# Fitting a minibinder to a bacterial MPN domain

A phenylalanine projects from a helix of the target, a bacterial MPN domain-containing protein, and an 82-residue minibinder gathers hydrophobic side chains around its ring.

Target sequence: MTELEIPVSVFDRMVAQARAAAPIESCGILAGQENRIERLYEMTNIDKSPTHFTMDPAEQFAVVKKMRAAGLKMLAIYHSHPLTPARLSAEDKRLALTPDVAYLVLSLKDAENPCAKVFVVDRDRTSEVPLTIVKG

Starting binder: RRRLTRGERETAAKELAREIQREARRLAASGSEAARYLRDVPDLRDSDGRTLFQPIIRLMMAGISDKRADSLIDQYNAIYLQ

A model of the two together, with the target as the first chain:
């Protein structure tokens, strides 16, 4: 994966989820085809923590079944940083990770200017890739 | 519905781990690159659930059938979830 596109409607919904959960980290699965996100599946952070997240296993099974039924692929896993910049932590890198899934970090450190960055982790190498917000 | 004892859960988890690897072998043999990683993981048997749900997710994304996915999910839930 060399880039990711997100519809503005999906981006705004992701930001809304993150703002509503703050100061707790929010999380979800971004599904679509190729490099284009089509849908956000909002997930429960069962850690209820401002600094880490764990997606509920039962929700993950249910969401993956929904994605398969809709013909969508898991393109990215997102989580929010209510108080810190948009970067992957050492823990995030260690706990990642298939090379087939990107990681989107949404920072609300500047609440008026949400900042999202996308990372691809391949073993011990991390690369940031472009995220483009598109019409839709 | 009867809940499993601790010994029954441990036995079921080992059987689930073996079934996950069998499914990974089937998908890898049919050309799935996503399943090849799981085929080669040396030991899933000692997981307490946090490592067994990810392998199941990966098999689902690799294209395991709905029937086989539901079977793995049901086994996982019987071991680790109410």
């Amino acid at each position: 994966m060399t880039e990711l596109e997100i519809p503005v409607s999906v981006f705004d919904r992701m930001v809304a989820q993150a703002r509503a959960a703050a100061p707790i980290e929010s999380c979800g699965i971004l599904a679509g085809q190729e490099n284009r996100i089509e849908r956000l599946y909002e997930m429960t952070n069962i850690d209820k923590s401002p600094t880490h997240f764990t997606m509920d296993p039962a929700e993950q099974f249910a969401v993956v079944k929904k994605m398969r039924a809709a013909g969508l692929k898991m393109l990215a896993i997102y989580h929010s940083h209510p108080l810190t910049p948009a970067r992957l932590s050492a823990e995030d890198k260690r706990l990642a990770l298939t090379p087939d899934v990107a990681y989107l970090v949404l920072s609300l450190k500047d609440a008026e200017n949400p900042c999202a960055k996308v990372f691809v982790v391949d073993r011990d190498r991390t690369s940031e890739v472009p995220l483009t917000i598109v019409k839709g | 519905r009867r809940r499993l004892t601790r010994g029954e859960r441990e036995t079921a988890a080992k059987e689930l781990a073996r079934e996950i690897q069998r499914e990974a072998r089937r998908l890898a043999a049919s050309g799935s690159e996503a399943a090849r990683y799981l085929r080669d993981v040396p030991d899933l048997r000692d997981s307490d659930g946090r490592t067994l749900f990810q392998p199941i997710i990966r098999l689902m994304m690799a294209g395991i059938s709905d029937k086989r996915a539901d079977s793995l999910i049901d086994q996982y839930n019987a071991i680790y979830l109410q």

That residue is Phe61. The binder meets it with Phe53, Ile56 and Ile57 from helix 3, and Ile73 and Tyr76 from helix 4. Nearby, binder Met60 and Met61 extend the packing, while binder Asp66 and Asp70 pair with target Arg68 and Lys65, respectively.

Every structure and binding effect here is computed, not measured. Each round makes substitutions in the incumbent, the best design so far, and is judged against it.

## Round 1: I56T+M61Y

I56T+M61Y is computed to be strongly unfavorable. On helix 3, Thr56 still meets target Phe61, and Tyr61 reaches beyond target Met74 to Val64 and Thr98. However, binder Met60 loses its packing against target Lys65 and its backbone hydrogen bond to Arg68. The bulky ring may displace its neighbor, though the more polar threonine could share the blame.

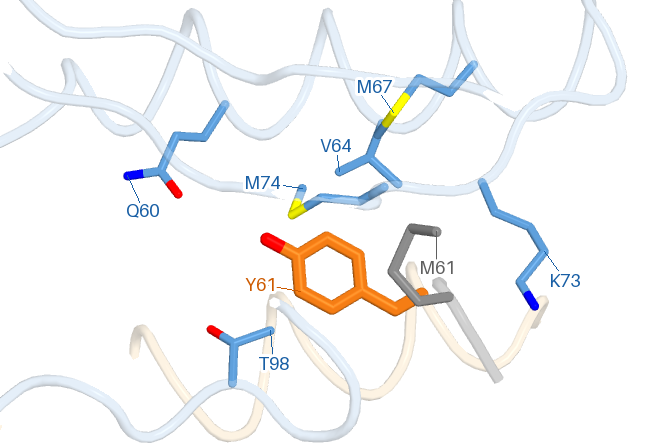
M61Y, with the old side chain gray, the new one orange, and target residues including Val64, Met74 and Thr98 blue. Throughout, dashed lines are the polar contacts of just the one model drawn; only those that persist from model to model count as bonds in the text.

## Round 2: I56V

I56V leaves predicted binding essentially unchanged, and the starting design stays. Valine rests against target Phe61 as isoleucine does, suggesting that the extra carbon contributes little.

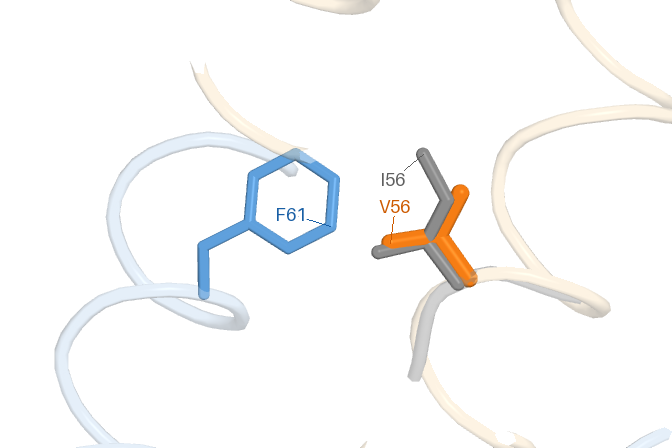
I56V beside target Phe61.

## Round 3: Y76F

Y76F is computed to be neutral and is not kept. Either ring lies against target Pro57 and Phe61, so the hydroxyl at this helix 4 position appears dispensable.

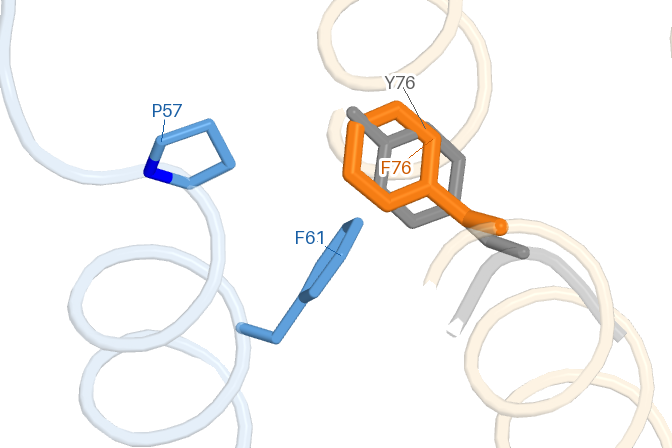
Y76F with target Pro57 and Phe61.

## Round 4: R36P

R36P gives a better predicted binder, which becomes the incumbent. Arg36, in helix 2, has no settled partner on the target. Proline grazes target Pro99 and Asp100, and binder Met61 gains packing against target Thr98. Because proline restricts the backbone, it may help by positioning this stretch more than through its own light contacts.

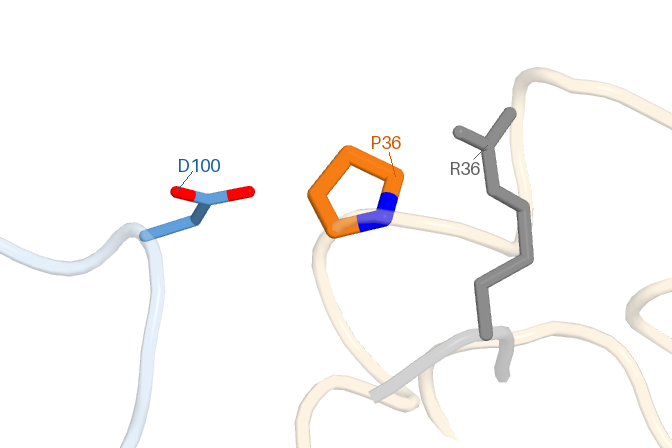
R36P near target Asp100, with the old binder superimposed on the new pose.

## Round 5: I57W

With I57W, the design is a much poorer predicted binder. Ile57 sits centrally on helix 3, against target Gln60, Phe61 and Val64. Tryptophan keeps Val64 but trades the others for target Met74 and Thr98. The indole is probably too large for the isoleucine's place, and its new contacts do not compensate.

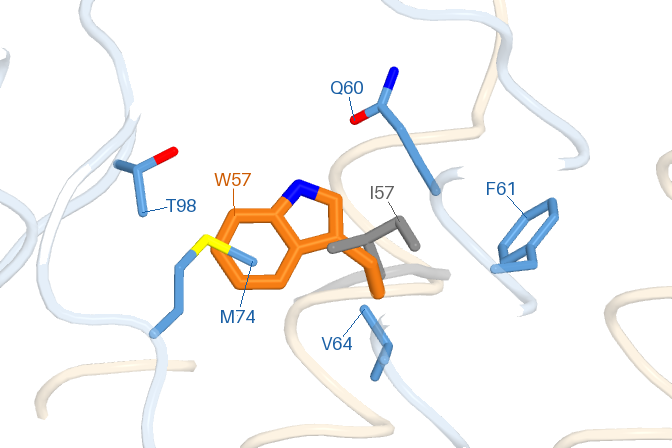
I57W among target Gln60, Phe61, Val64, Met74 and Thr98.

## Round 6: D70W

D70W is computed to be highly unfavorable. Asp70 on helix 4 forms a salt bridge with target Lys65, which tryptophan cannot replace. The variant cannot be placed reliably on the target, so lost charge pairing and added bulk remain only plausible explanations.

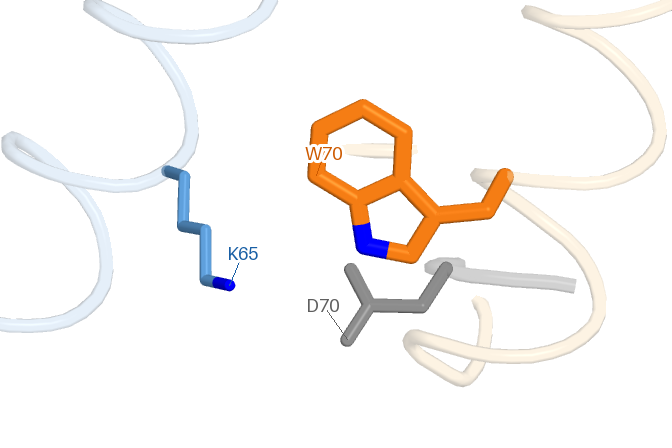
D70W and target Lys65.

## Round 7: I56W+M60G

I56W+M60G yields a poorer predicted binder. Trp56 adds target Pro57 and Gln60 to the existing Phe61 contact. Gly60 retains the backbone hydrogen bond to target Arg68 but gives up methionine's packing against Val64 and Lys65. The binder also docks differently, and either the added bulk or the missing side chain could be responsible.

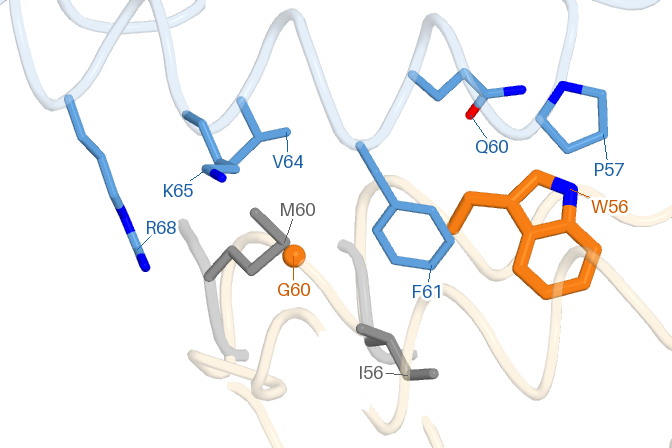
I56W+M60G with target Pro57, Gln60, Phe61, Val64, Lys65 and Arg68.

## Round 8: R39W+F53L

R39W+F53L makes little difference to predicted binding, and the incumbent stands. Replacing the binder's loop residue Arg39 removes a salt bridge to target Asp122, but also a likely repulsion from target Arg123, so the effects may cancel. Leu53 lets go of target Gln60 while still covering Pro57 and Phe61.

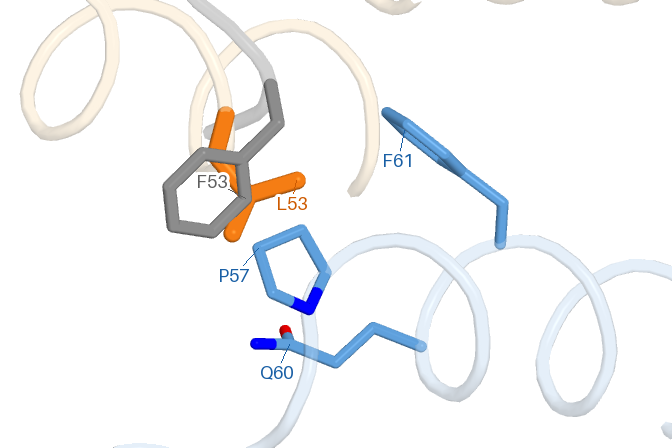
F53L facing target Pro57, Gln60 and Phe61.

## Round 9: A69W

A much poorer predicted binder results from A69W. Ala69, on helix 4, only brushes target Arg68, whereas tryptophan presses against target Val64 and Lys65. Binder Met60 already covers that surface, so crowding is a reasonable inference. The bridge from binder Arg39 to target Asp122 also disappears.

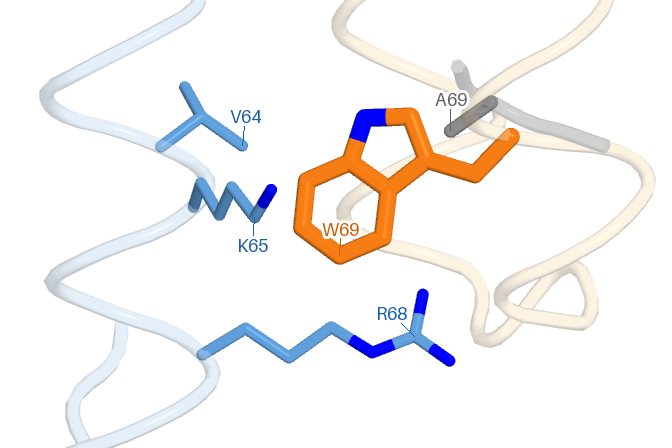
A69W alongside target Val64, Lys65 and Arg68.

## Round 10: M61F+I73V

The computed effect of M61F+I73V is strongly unfavorable. The binder's new phenylalanine keeps target Met74, loses Thr98 and picks up Val64 and Met67, while Val73 stays on the target's Phe61. The pose shifts. As in round 1, a rigid ring may fit less well than flexible methionine, but neither round isolates that substitution.

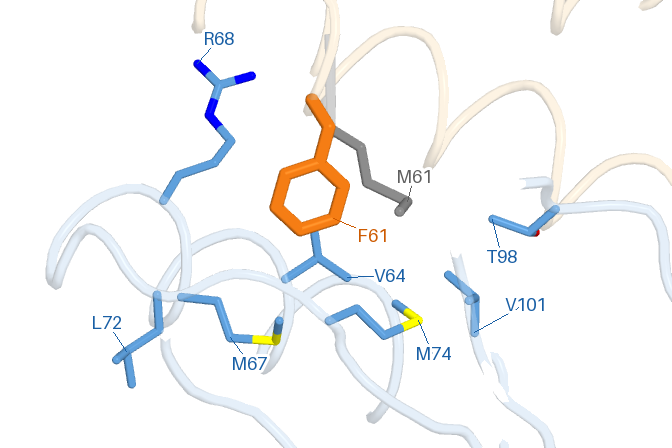
M61F amid target residues including Val64, Met67, Met74 and Thr98.

## Round 11: I56M+M61L

I56M+M61L is computed to be unfavorable. Met56 preserves the contact with target Phe61, and Leu61 reaches target Met74 but no longer Thr98. Binder Ile57 also comes away from target Val64. Both substitutions conserve hydrophobicity, which suggests that side-chain shape matters along helix 3.

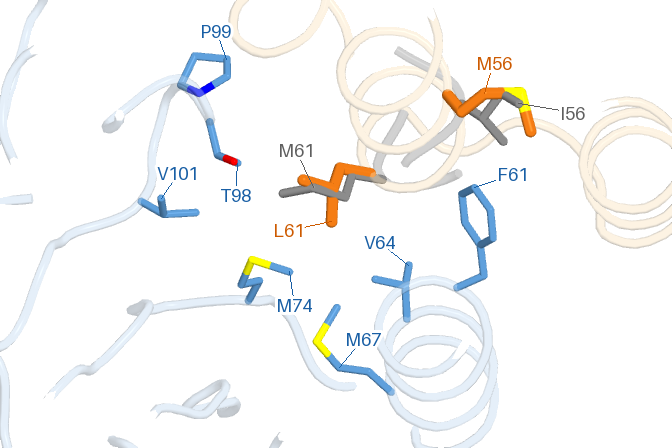
I56M+M61L with target residues including Phe61, Val64, Met74 and Thr98.

## Round 12: F53V

F53V gives a comparable predicted binder and is not carried forward. Valine maintains the packing against target Pro57 and Phe61 but leaves Gln60, which now hydrogen-bonds to binder Gln54. An aromatic ring seems unnecessary at position 53.

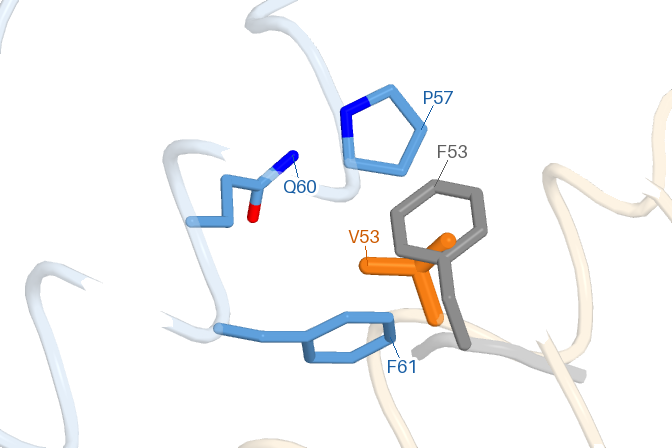
F53V next to target Pro57, Gln60 and Phe61.

## Round 13: Y37W+A69W

Y37W+A69W produces a far poorer predicted binder. On helix 2, Trp37 settles against target Pro99, which tyrosine only skims. Trp69 exchanges alanine's glancing contact with target Arg68 for Phe61, Val64 and Lys65, and binder Arg39 again loses its salt bridge. Given round 9, A69W could explain the loss, and Y37W does not rescue it.

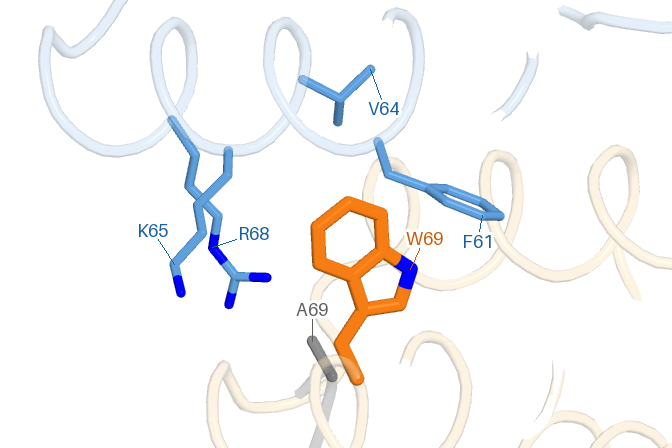
A69W with target Phe61, Val64, Lys65 and Arg68.

## Round 14: Y76V

Y76V is computed to be unfavorable. Both the incumbent's tyrosine and the valine touch target Phe61, so contacts alone do not explain it. Since phenylalanine is tolerated in round 3, the position may need a broad ring, or valine's branching may suit helix 4 poorly.

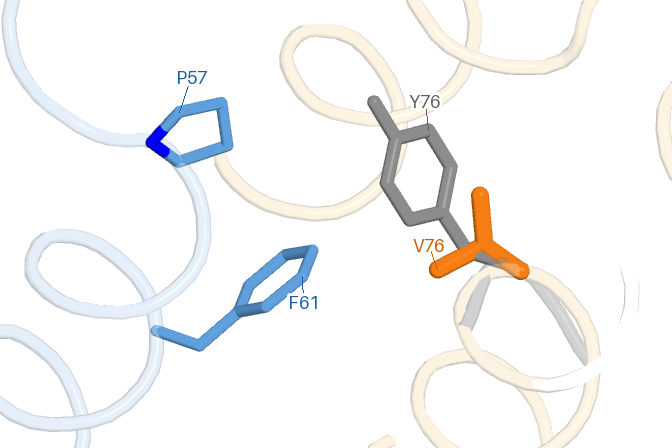
Y76V opposite target Pro57 and Phe61.

## Round 15: F53N+P55A

F53N+P55A is computed to be favorable, and both substitutions join R36P in the incumbent. Asn53 leaves target Phe61, keeps Pro57 and replaces packing against Gln60 with a hydrogen bond, a natural pairing of amides. Binder Gln54 gains a hydrogen bond to the backbone of target Leu95.

Position 55 has no stable target contact before or after, but removing its proline may regularize helix 3. The gain cannot be assigned to either substitution alone.

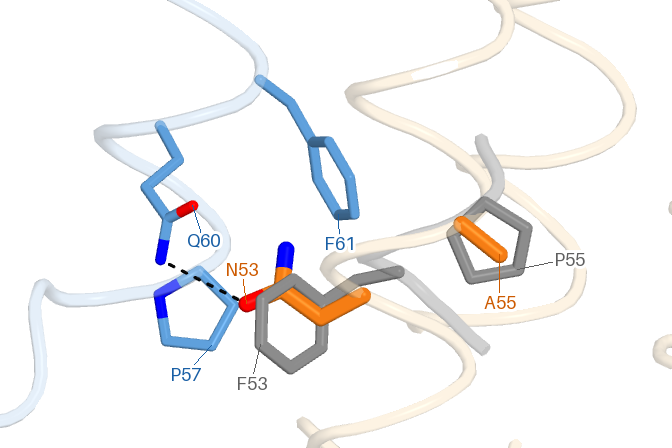
F53N+P55A with target Pro57, Gln60 and Phe61.

## Round 16: N77T+A78R

Predicted binding is about level with N77T+A78R, so the incumbent remains. On helix 4, Thr77 loses asparagine's faint contact with target Phe61, and neither alanine nor arginine at 78 engages the target. Binder Arg39 separates from target Asp122 and Arg123 at no evident net cost.

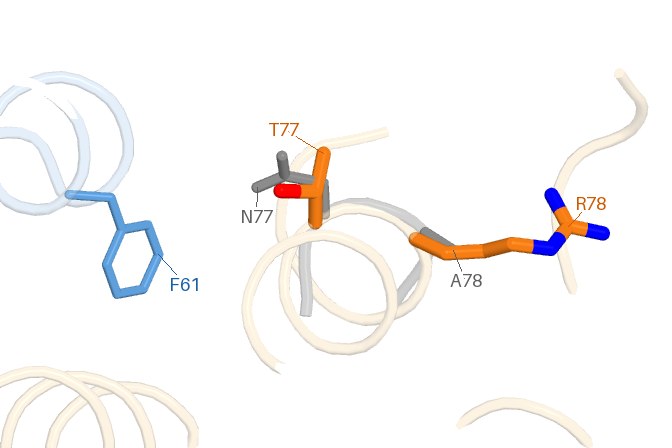
N77T+A78R and target Phe61.

## What the target wants

The best design is R36P+F53N+P55A, a far better predicted binder than the start, with a confidently modelled interface.

Final binder: RRRLTRGERETAAKELAREIQREARRLAASGSEAAPYLRDVPDLRDSDGRTLNQAIIRLMMAGISDKRADSLIDQYNAIYLQ

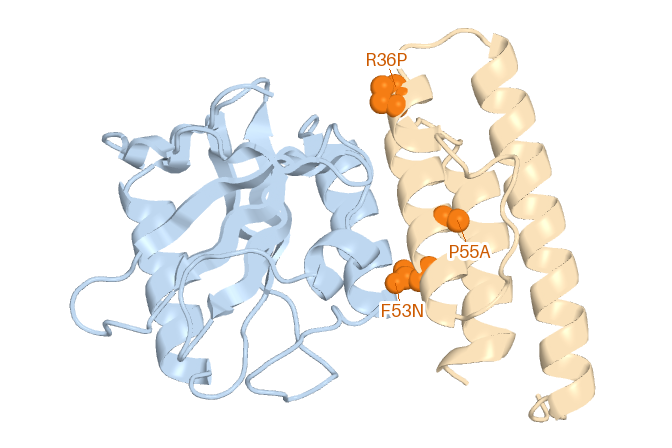
The final complex, with the target pale blue, the binder pale orange and the substituted side chains as orange spheres.

The predictions favor a close hydrophobic fit around target Phe61 and Val64, supplied by binder Ile56, Ile57, Met60, Ile73 and Tyr76, with binder Met61 reaching target Met74. Position 56 accepts valine, and 76 does best with an aromatic ring. Methionine is the safest choice at 60 and 61, although its replacements are tested only alongside other substitutions.

Around that core, the favored design is polar. Binder Asp66 and Asp70 answer target Arg68 and Lys65, binder Asp40 pairs with target Arg123, and binder Asn53 and Gln54 supply hydrogen bonds. Position 53 is permissive, with asparagine favored in combination with Ala55, and proline is preferred to arginine at 36.

The predictions argue against tryptophan at binder positions 57, 69 and 70 and, less directly, against rings at 61. They favor preserving the core's fit and refining its edges.